Side-chain substitutions in a minibinder against a Streptomyces CdiI domain protein

Our target is a CdiI immunity protein domain-containing protein from Streptomyces: MRRGGDYEHAETPRTDWEWGKQFPELQTLLGGYFHQDFSRFYASHREALDDFLDANGSETIDEASKEIGSFLTSVEDDSELEQAAQILGLQVYPPENVPLRRWLRDILGILQHQRP

We start from this 94-residue minibinder: SKEIEKIFKKVEKILKKIEKLLKEEKKEEKKLEHERREERKEHRIKFERRLYPLVFRAKQLKVLAYDDPAAVEKIYNMVQKILPKVKRFIRERR

Backbone model:
């Protein structure tokens, strides 16, 4: 058995720590609500999102919105977006075959609508 | 700093106590008749649903707060409120 034959140059991919530090509120949303026990707690993705909105004030919701926008802009490749979202705690597929990028845009729209 | 490390230890102690209390509550549930067990389980799941993101954010503390004292204080204040809520939840199920 050949171990570690895939020798990559040191790309400087963000570590799990760096992802969480850069996107802490997005990590709370994804890992705190869309986790592996999601179907035990929630009947729908929107119900979980509503719980996030109910549990947090406008400052936190605004920061989560900024983080989602930055996350979508800075991660152009959809495969990398999926991997980064999993690092941030996402364990649930988006609803109804919606691609992850589209779903995060939808979430962003909902968060922005919460208020002036 | 030494103050931040003391806060991390307090958070860890609180999280372990919460886990122990909920584990004991699950054991008490199993002693009930089936119908009562299911009702009690549903009530606990509703409570756990509210608790889960708070515990998740508290577990982020060591990662997020390494160099951000404001984040440490914010998370610690949240966690200090969790333990009394868990104790009240368990006490009221008697």
């Amino acid at each position: 058995m050949r171990r570690g034959g895939d020798y990559e140059h040191a790309e400087t991919p963000r570590t799990d720590w760096e992802w969480g530090k850069q996107f802490p509120e997005l990590q709370t949303l994804l890992g705190g609500y869309f986790h592996q026990d999601f179907s035990r707690f929630y009947a729908s993705h929107r119900e979980a999102l509503d719980d996030f909105l109910d549990a947090n004030g406008s400052e936190t919701i605004d920061e989560a919105s900024k983080e989602i926008g930055s996350f979508l802009t800075s991660v152009e490749d959809d495969s990398e977006l999926e991997q980064a979202a999993q690092i941030l705690g996402l364990q649930v597929y988006p609803p109804e075959n919606v691609p992850l990028r589209r779903w995060l845009r939808d979430i962003l729209g909902i968060l922005q609508h919460q208020r002036p | 700093s030494k103050e931040i490390e003391k806060i991390f230890k307090k958070v860890e102690k609180i999280l372990k106590k919460i886990e122990k209390l909920l584990k004991e509550e699950k054991k008490e549930e199993k002693k009930l008749e089936h119908e009562r067990r299911e009702e009690r389980k549903e009530h606990r799941i509703k409570f756990e649903r509210r608790l889960y993101p708070l515990v998740f954010r508290a577990k982020q503390l060591k990662v997020l707060a390494y160099d951000d004292p404001a984040a440490v204080e914010k998370i610690y204040n949240m966690v200090q409120k969790i333990l009394p809520k868990v104790k009240r939840f368990i006490r009221e199920r008697r």

The site on the target is mostly helical. It runs from W17 and K21, past P24, E25, Q27 and T28, across G31 and G32, to R40, F41 and the acidic E47 and D51. The binder lays its second helix along this surface. Every complex here is a model, and every binding outcome is a prediction from those models, not a measurement. Substitutions are always in the binder, and we compare each design with the parent sequence, the best one so far.

1. F56H is computed to be unfavorable. In the binder's second helix, F56 lies over target Q27, T28, G31 and G32. Histidine keeps most of that footprint but loses T28. Glycines have no side chain and leave a shallow surface, which a broad, nonpolar ring probably covers better than a smaller, polar one. We keep F56.

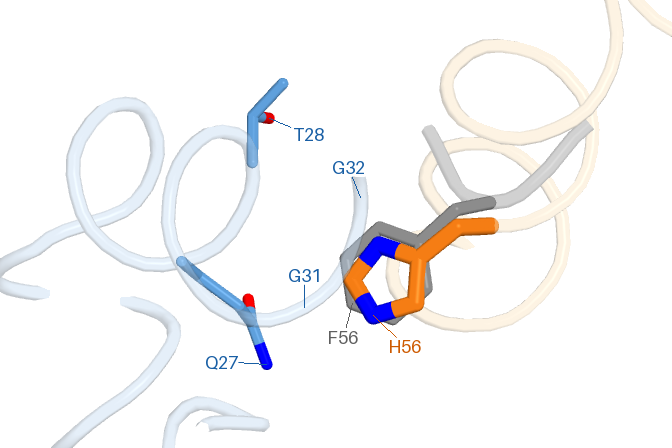
F56H beside target Q27, T28, G31 and G32, with the old side chain in gray, the new one in orange and target residues in blue. These views use one predicted model apiece and draw its polar contacts as dashes; some don't hold up in repeat predictions, and the text doesn't count them.

2. R49A+V63T leaves predicted affinity about the same. Both sit in the second helix. R49 forms salt bridges with target E47 and D51 and hydrogen-bonds to the backbone of F41, whereas alanine only rests against F41. T63 still touches target W17 but lacks valine's backbone hydrogen bond. The binder's R50 now pairs with target D51 and D54, which may compensate. Neither substitution is retained.

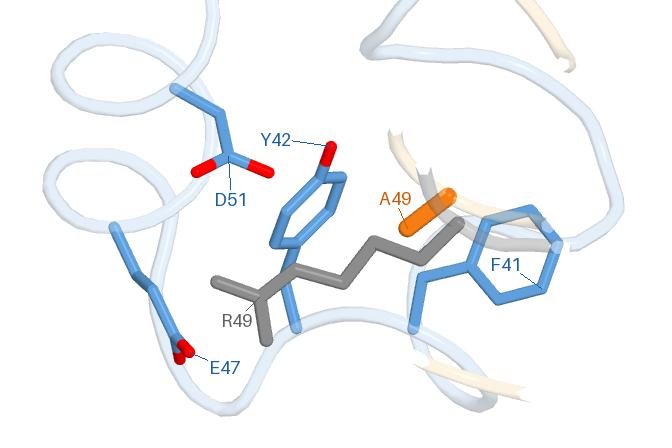
R49A with target F41, Y42, E47 and D51.

3. K74E makes no appreciable difference to the modelled interaction. This position in the third helix has no lasting contact with the target as either lysine or glutamate, so the reversed charge has no obvious partner to affect. The parent sequence stands.

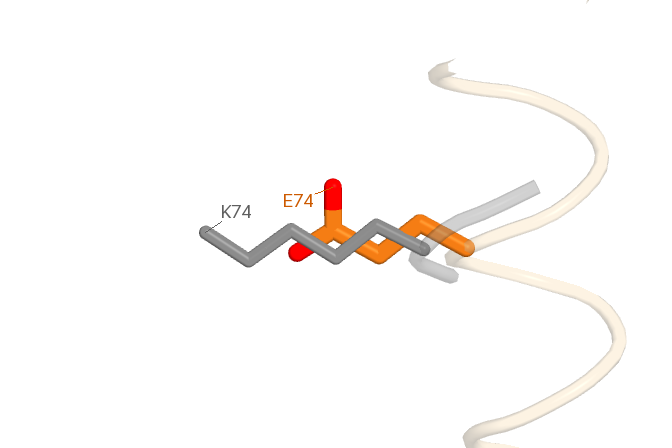
K74E, with the old binder laid onto the new pose and no target residue close enough to draw.

4. With R57K+D67E, predicted affinity is higher. In the second helix, lysine preserves arginine's salt bridge to target E25 and its hydrogen bond and packing with T28. In the following loop, position 67 trades a salt bridge with target K21 for packing on W17. Binder R44 also no longer sits near the like-charged target R40. We cannot divide the credit from this design, and both substitutions enter the parent sequence.

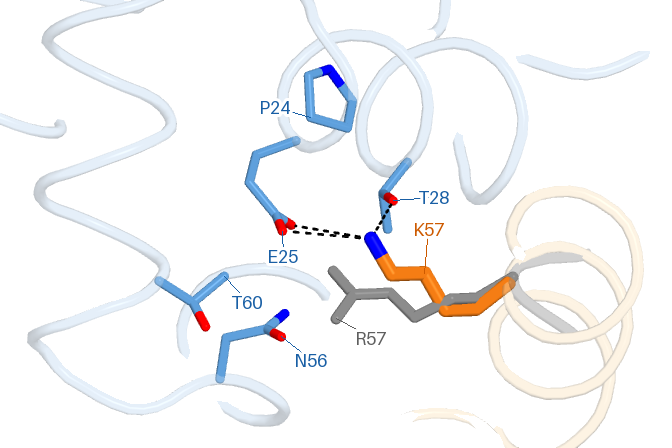
R57K with target P24, E25, T28, N56 and T60.

5. Y66F is computed to be neutral. This loop residue of the binder leans on target W17 with or without its hydroxyl, suggesting that the ring supplies the contact. We stay with tyrosine.

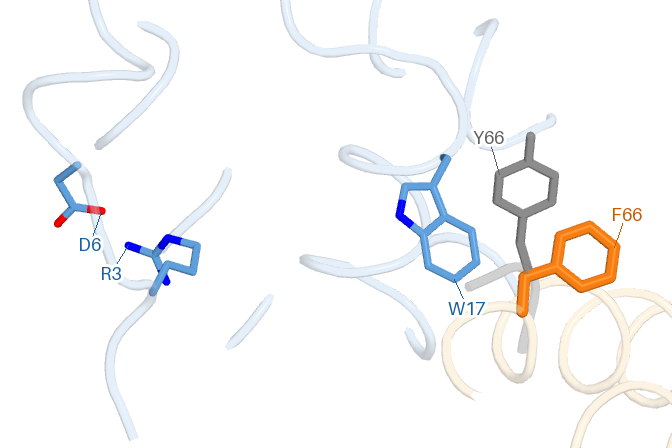
Y66F with target R3, D6 and W17.

6. Q60R is expected to help. In the second helix, glutamine hydrogen-bonds to target Q27, T28 and the backbone of P24, while arginine simply packs against Q27. Nearby, binder V63 gains contact with target K21 and L64 with P24, although K57 loses its hydrogen bond to T28 and E67 leaves W17. Better seating of this end of the helix may outweigh the lost bonds. R60 joins the parent sequence.

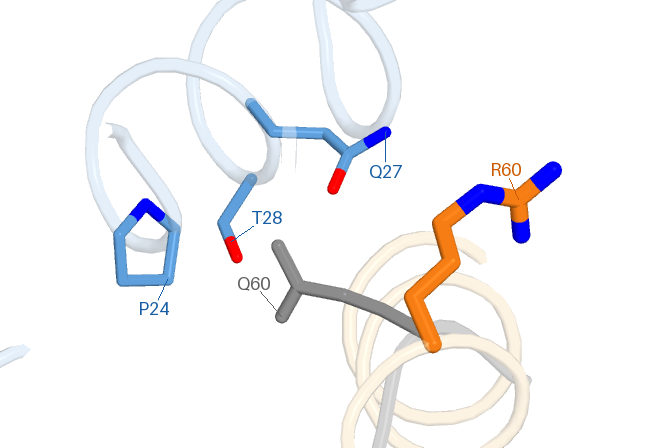
Q60R with target P24, Q27 and T28.

7. F56I+E67D is computed to be strongly unfavorable. The model finds no reliable placement for the binder, so we have no new contacts to read. In the parent sequence, F56 covers the target's glycine patch and E67 has no stable partner. That makes the missing ring the likelier cause, though the pair does not prove it. We discard both.

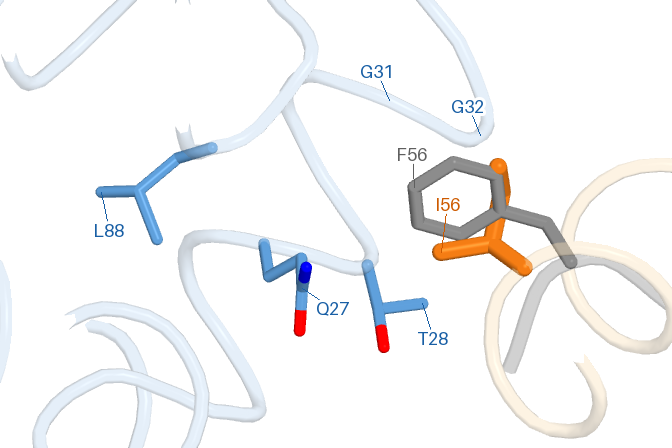
F56I with target Q27, T28, G31, G32 and L88.

8. The modelled interaction gets weaker with Y52M. From the second helix, tyrosine spans target G32, H35 and F41, but methionine reaches only F41. Binder R49 also loses its hydrogen bond to the F41 backbone. A flexible chain seems a poor replacement for a flat ring that bridges these surfaces, so Y52 stays.

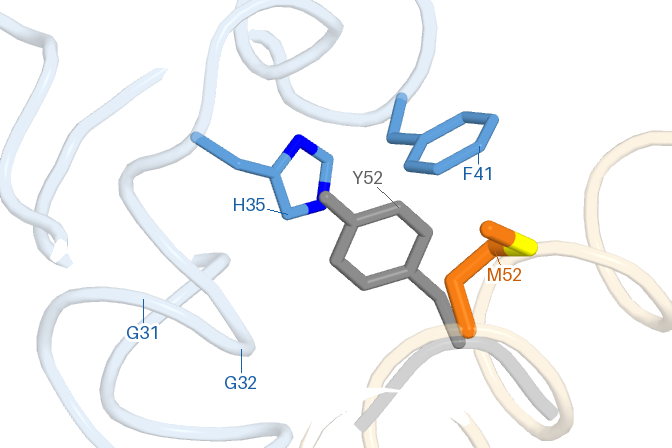
Y52M with target G31, G32, H35 and F41.

9. F56V makes predicted affinity much lower. Valine touches target Q27 and G31 but not T28 or G32, and binder K57 loses its salt bridge to E25. A short, branched side chain apparently cannot cover this patch. Histidine, isoleucine and valine now all point toward phenylalanine, which we retain.

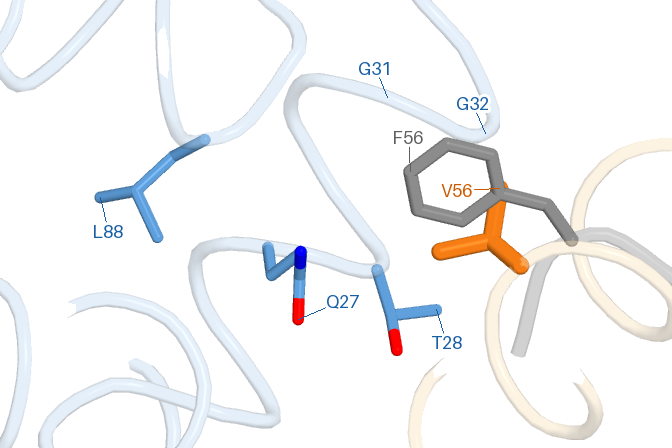
F56V with target Q27, T28, G31, G32 and L88.

10. For R94K, predicted affinity is essentially unchanged. This is the binder's last residue, and neither side chain settles against the target. Binder V63 loses its contact with target K21 at no evident cost. We leave the parent sequence alone.

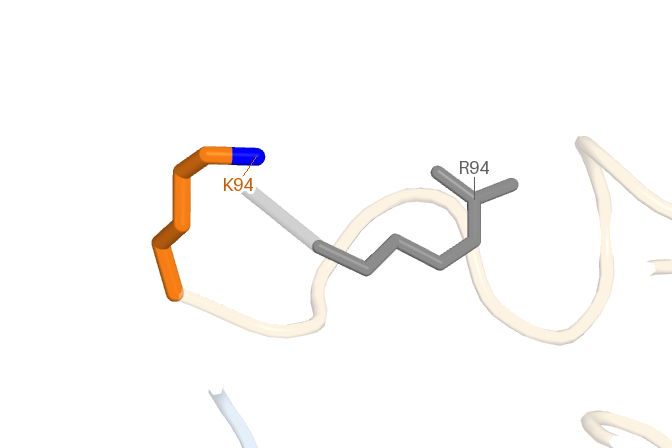
R94K, with the old binder laid onto the new pose and no target residue within drawing range.

11. L15V+Y66F is expected to hurt. Position 15, in the first helix, has no steady target contact before or after. Y66 now rests on target W17 and K21 in the parent sequence, and F66 loses both. Since Y66F alone was neutral earlier, the smaller valine may be disturbing the binder's own packing, but that is an inference. Neither is kept.

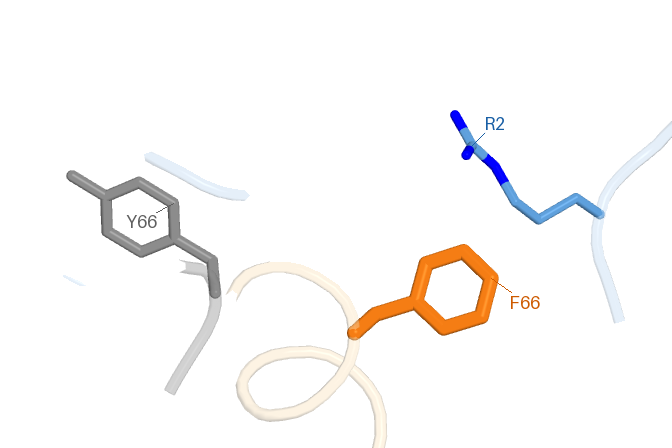
Y66F near target R2, with the old binder laid onto the new pose.

12. K17E+Y66F has little effect on the modelled interaction. Binder position 17, in the first helix, stays clear of the target, and this time F66 holds on to target W17 and K21. So the hydroxyl again looks dispensable, which adds to our suspicion of L15V in the previous design. The parent sequence is unchanged.

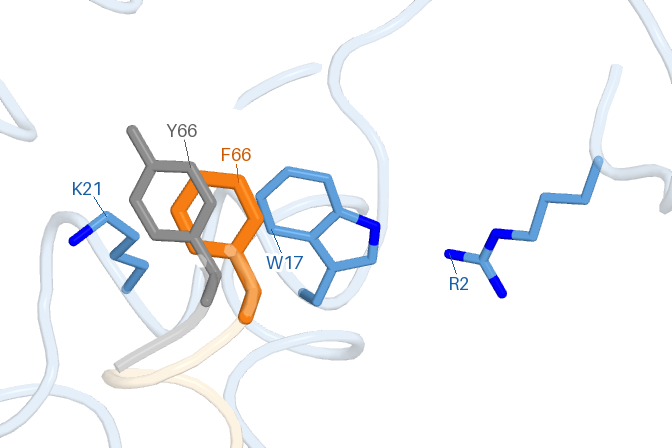
Y66F with target R2, W17 and K21.

13. E48K+R91D comes out level in predicted affinity. In the second helix, position 48 gives up its salt bridge to target R40 but still packs on F41. Near the binder's C-terminus, R91D removes a positive charge from beside that same R40. The effects could cancel, or both could be small. We adopt neither.

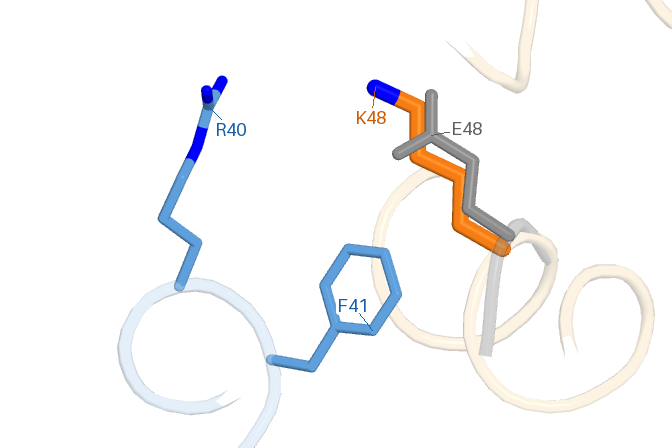
E48K with target R40 and F41.

14. With K57R+V63N, the modelled interaction gets much weaker. The binder shifts: R57 only grazes target T28 and lacks lysine's salt bridge to E25, while N63 loses valine's packing on W17 and K21. Polar asparagine plausibly suits that surface poorly, but either substitution could drive the shift. Both are dropped.

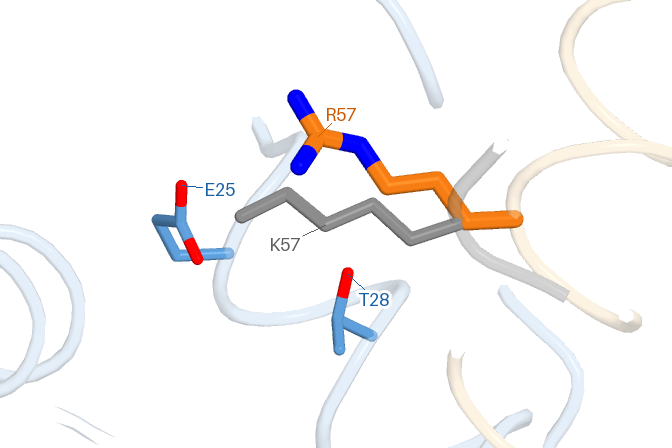
K57R with target E25 and T28.

15. R60F is expected to hurt badly. Phenylalanine keeps the contact with target Q27 and adds G20, yet the binder moves. Its V63, L64 and Y66 lose their contacts with target K21, P24 and W17, respectively. A rigid ring may fit less easily here than the flexible, polar chains of arginine or glutamine. R60 remains.

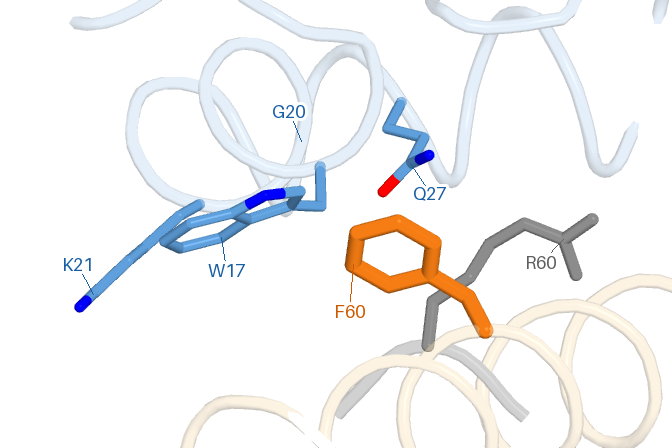
R60F with target W17, G20, K21 and Q27.

16. Predicted affinity is far lower for P53R+R93Y. Within the second helix, proline sits against target G32 and Y33. Arginine keeps Y33 and pairs with D51, but binder R49 loses its own bridge to D51, and K57 loses E25. In the tail, R93 only brushes target Q36, and tyrosine makes no steady contact. Proline's compact shape may be what matters, though it is not tested alone. We reject the pair.

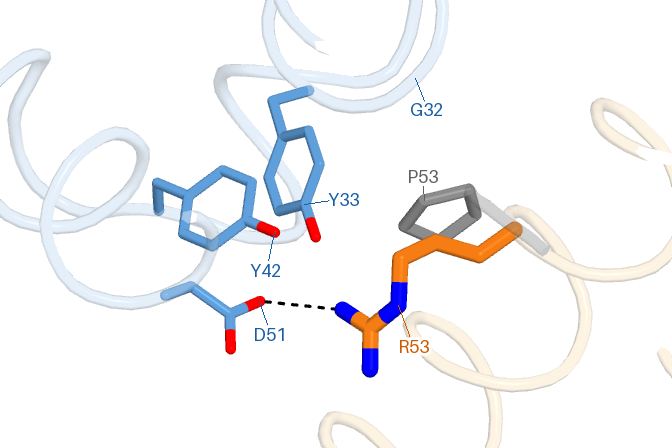
P53R with target G32, Y33, Y42 and D51.

17. R91A is computed to be neither favorable nor unfavorable. Alanine removes the binder tail's positive charge near target R40 and makes no contact of its own. That repulsion therefore seems minor, and we keep the parent sequence.

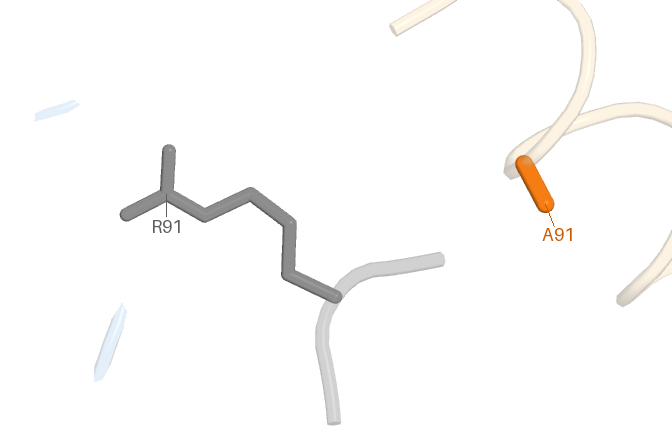
R91A, with the old binder laid onto the new pose and no target residue near enough to show.

18. E48N+L64V sharply weakens the modelled interaction. N48 loses the bridge to target R40 and scarcely reaches F41. At the other end of the helix, V64 loses leucine's packing on target K21 and P24 and just skims W17. The binder shifts, bringing its K26 and E29 to target D37 and R40. Since losing the E48 bridge was tolerated in design 13, the shortened leucine is a plausible but unproven cause. Neither carries forward.

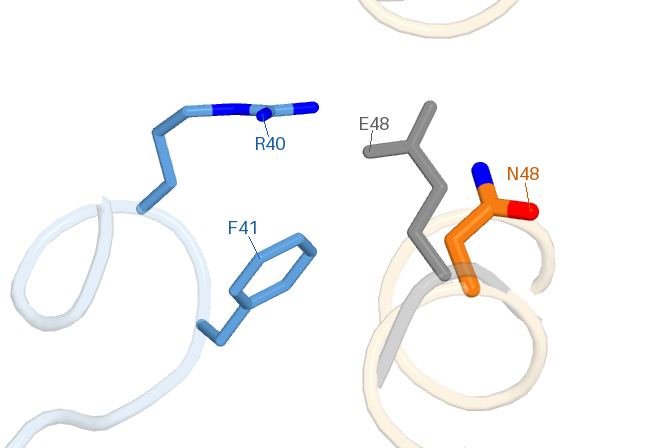
E48N with target R40 and F41.

19. K57R alone gives much lower predicted affinity. Arginine keeps the salt bridge to target E25 but loses the packing on T28. Further along, binder L64 comes off target K21 and P24, and Y66 comes off W17. With R60 and E67 present, the bulkier arginine appears to unseat this end of the interface, so it could also account for design 14. We keep lysine.

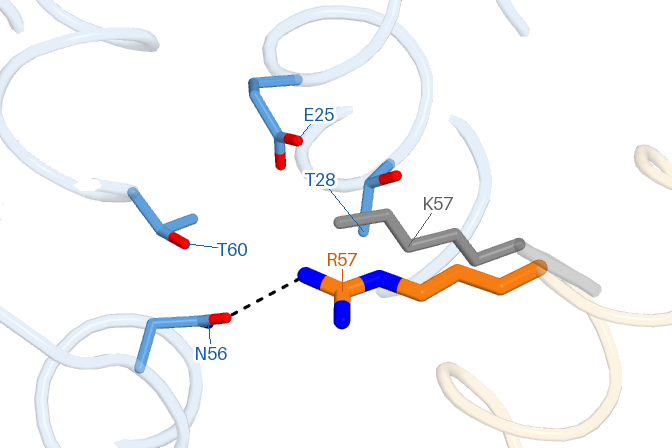
K57R with target E25, T28, N56 and T60.

The best design overall is number 6, which carries R57K+Q60R+D67E. Its interface is modelled with confidence, and its predicted affinity is far higher than that of the starting design.

Here is its sequence: SKEIEKIFKKVEKILKKIEKLLKEEKKEEKKLEHERREERKEHRIKFERRLYPLVFKAKRLKVLAYEDPAAVEKIYNMVQKILPKVKRFIRERR

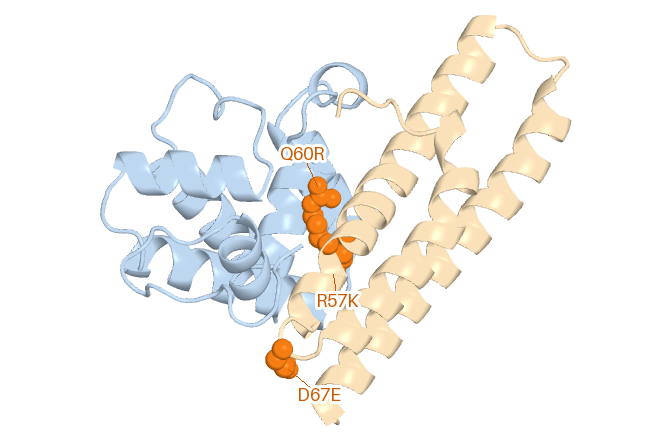
The whole final complex, with the target in pale blue, the binder in pale orange and the side chains that differ from the start as orange spheres.

So what does this target want? The predictions favor broad aromatic rings at the center of the binder's second helix: F56 over target Q27, T28, G31 and G32, and Y52 across G32, H35 and F41. Beside them, they favor lysine at 57, pairing with target E25 and resting on T28, and arginine at 60 against Q27. Compact P53 on target G32 and Y33, and nonpolar V63 and L64 on the W17, K21 and P24 surface, also look worth keeping, though our evidence there comes from paired substitutions. At 66, either tyrosine or phenylalanine serves. E67 comes along with K57, and its own contribution remains unknown.

The predictions are more forgiving of the salt bridges made by binder E48 and R49, at least in the pairs we have seen, and of changes at 74, 91 and 94. They argue against smaller or branched side chains at 56, methionine at 52, phenylalanine at 60, a return to arginine at 57 and, less certainly, valine at 15. Throughout, they tend to favor side chains that keep the whole helix seated, even over those that add a contact of their own.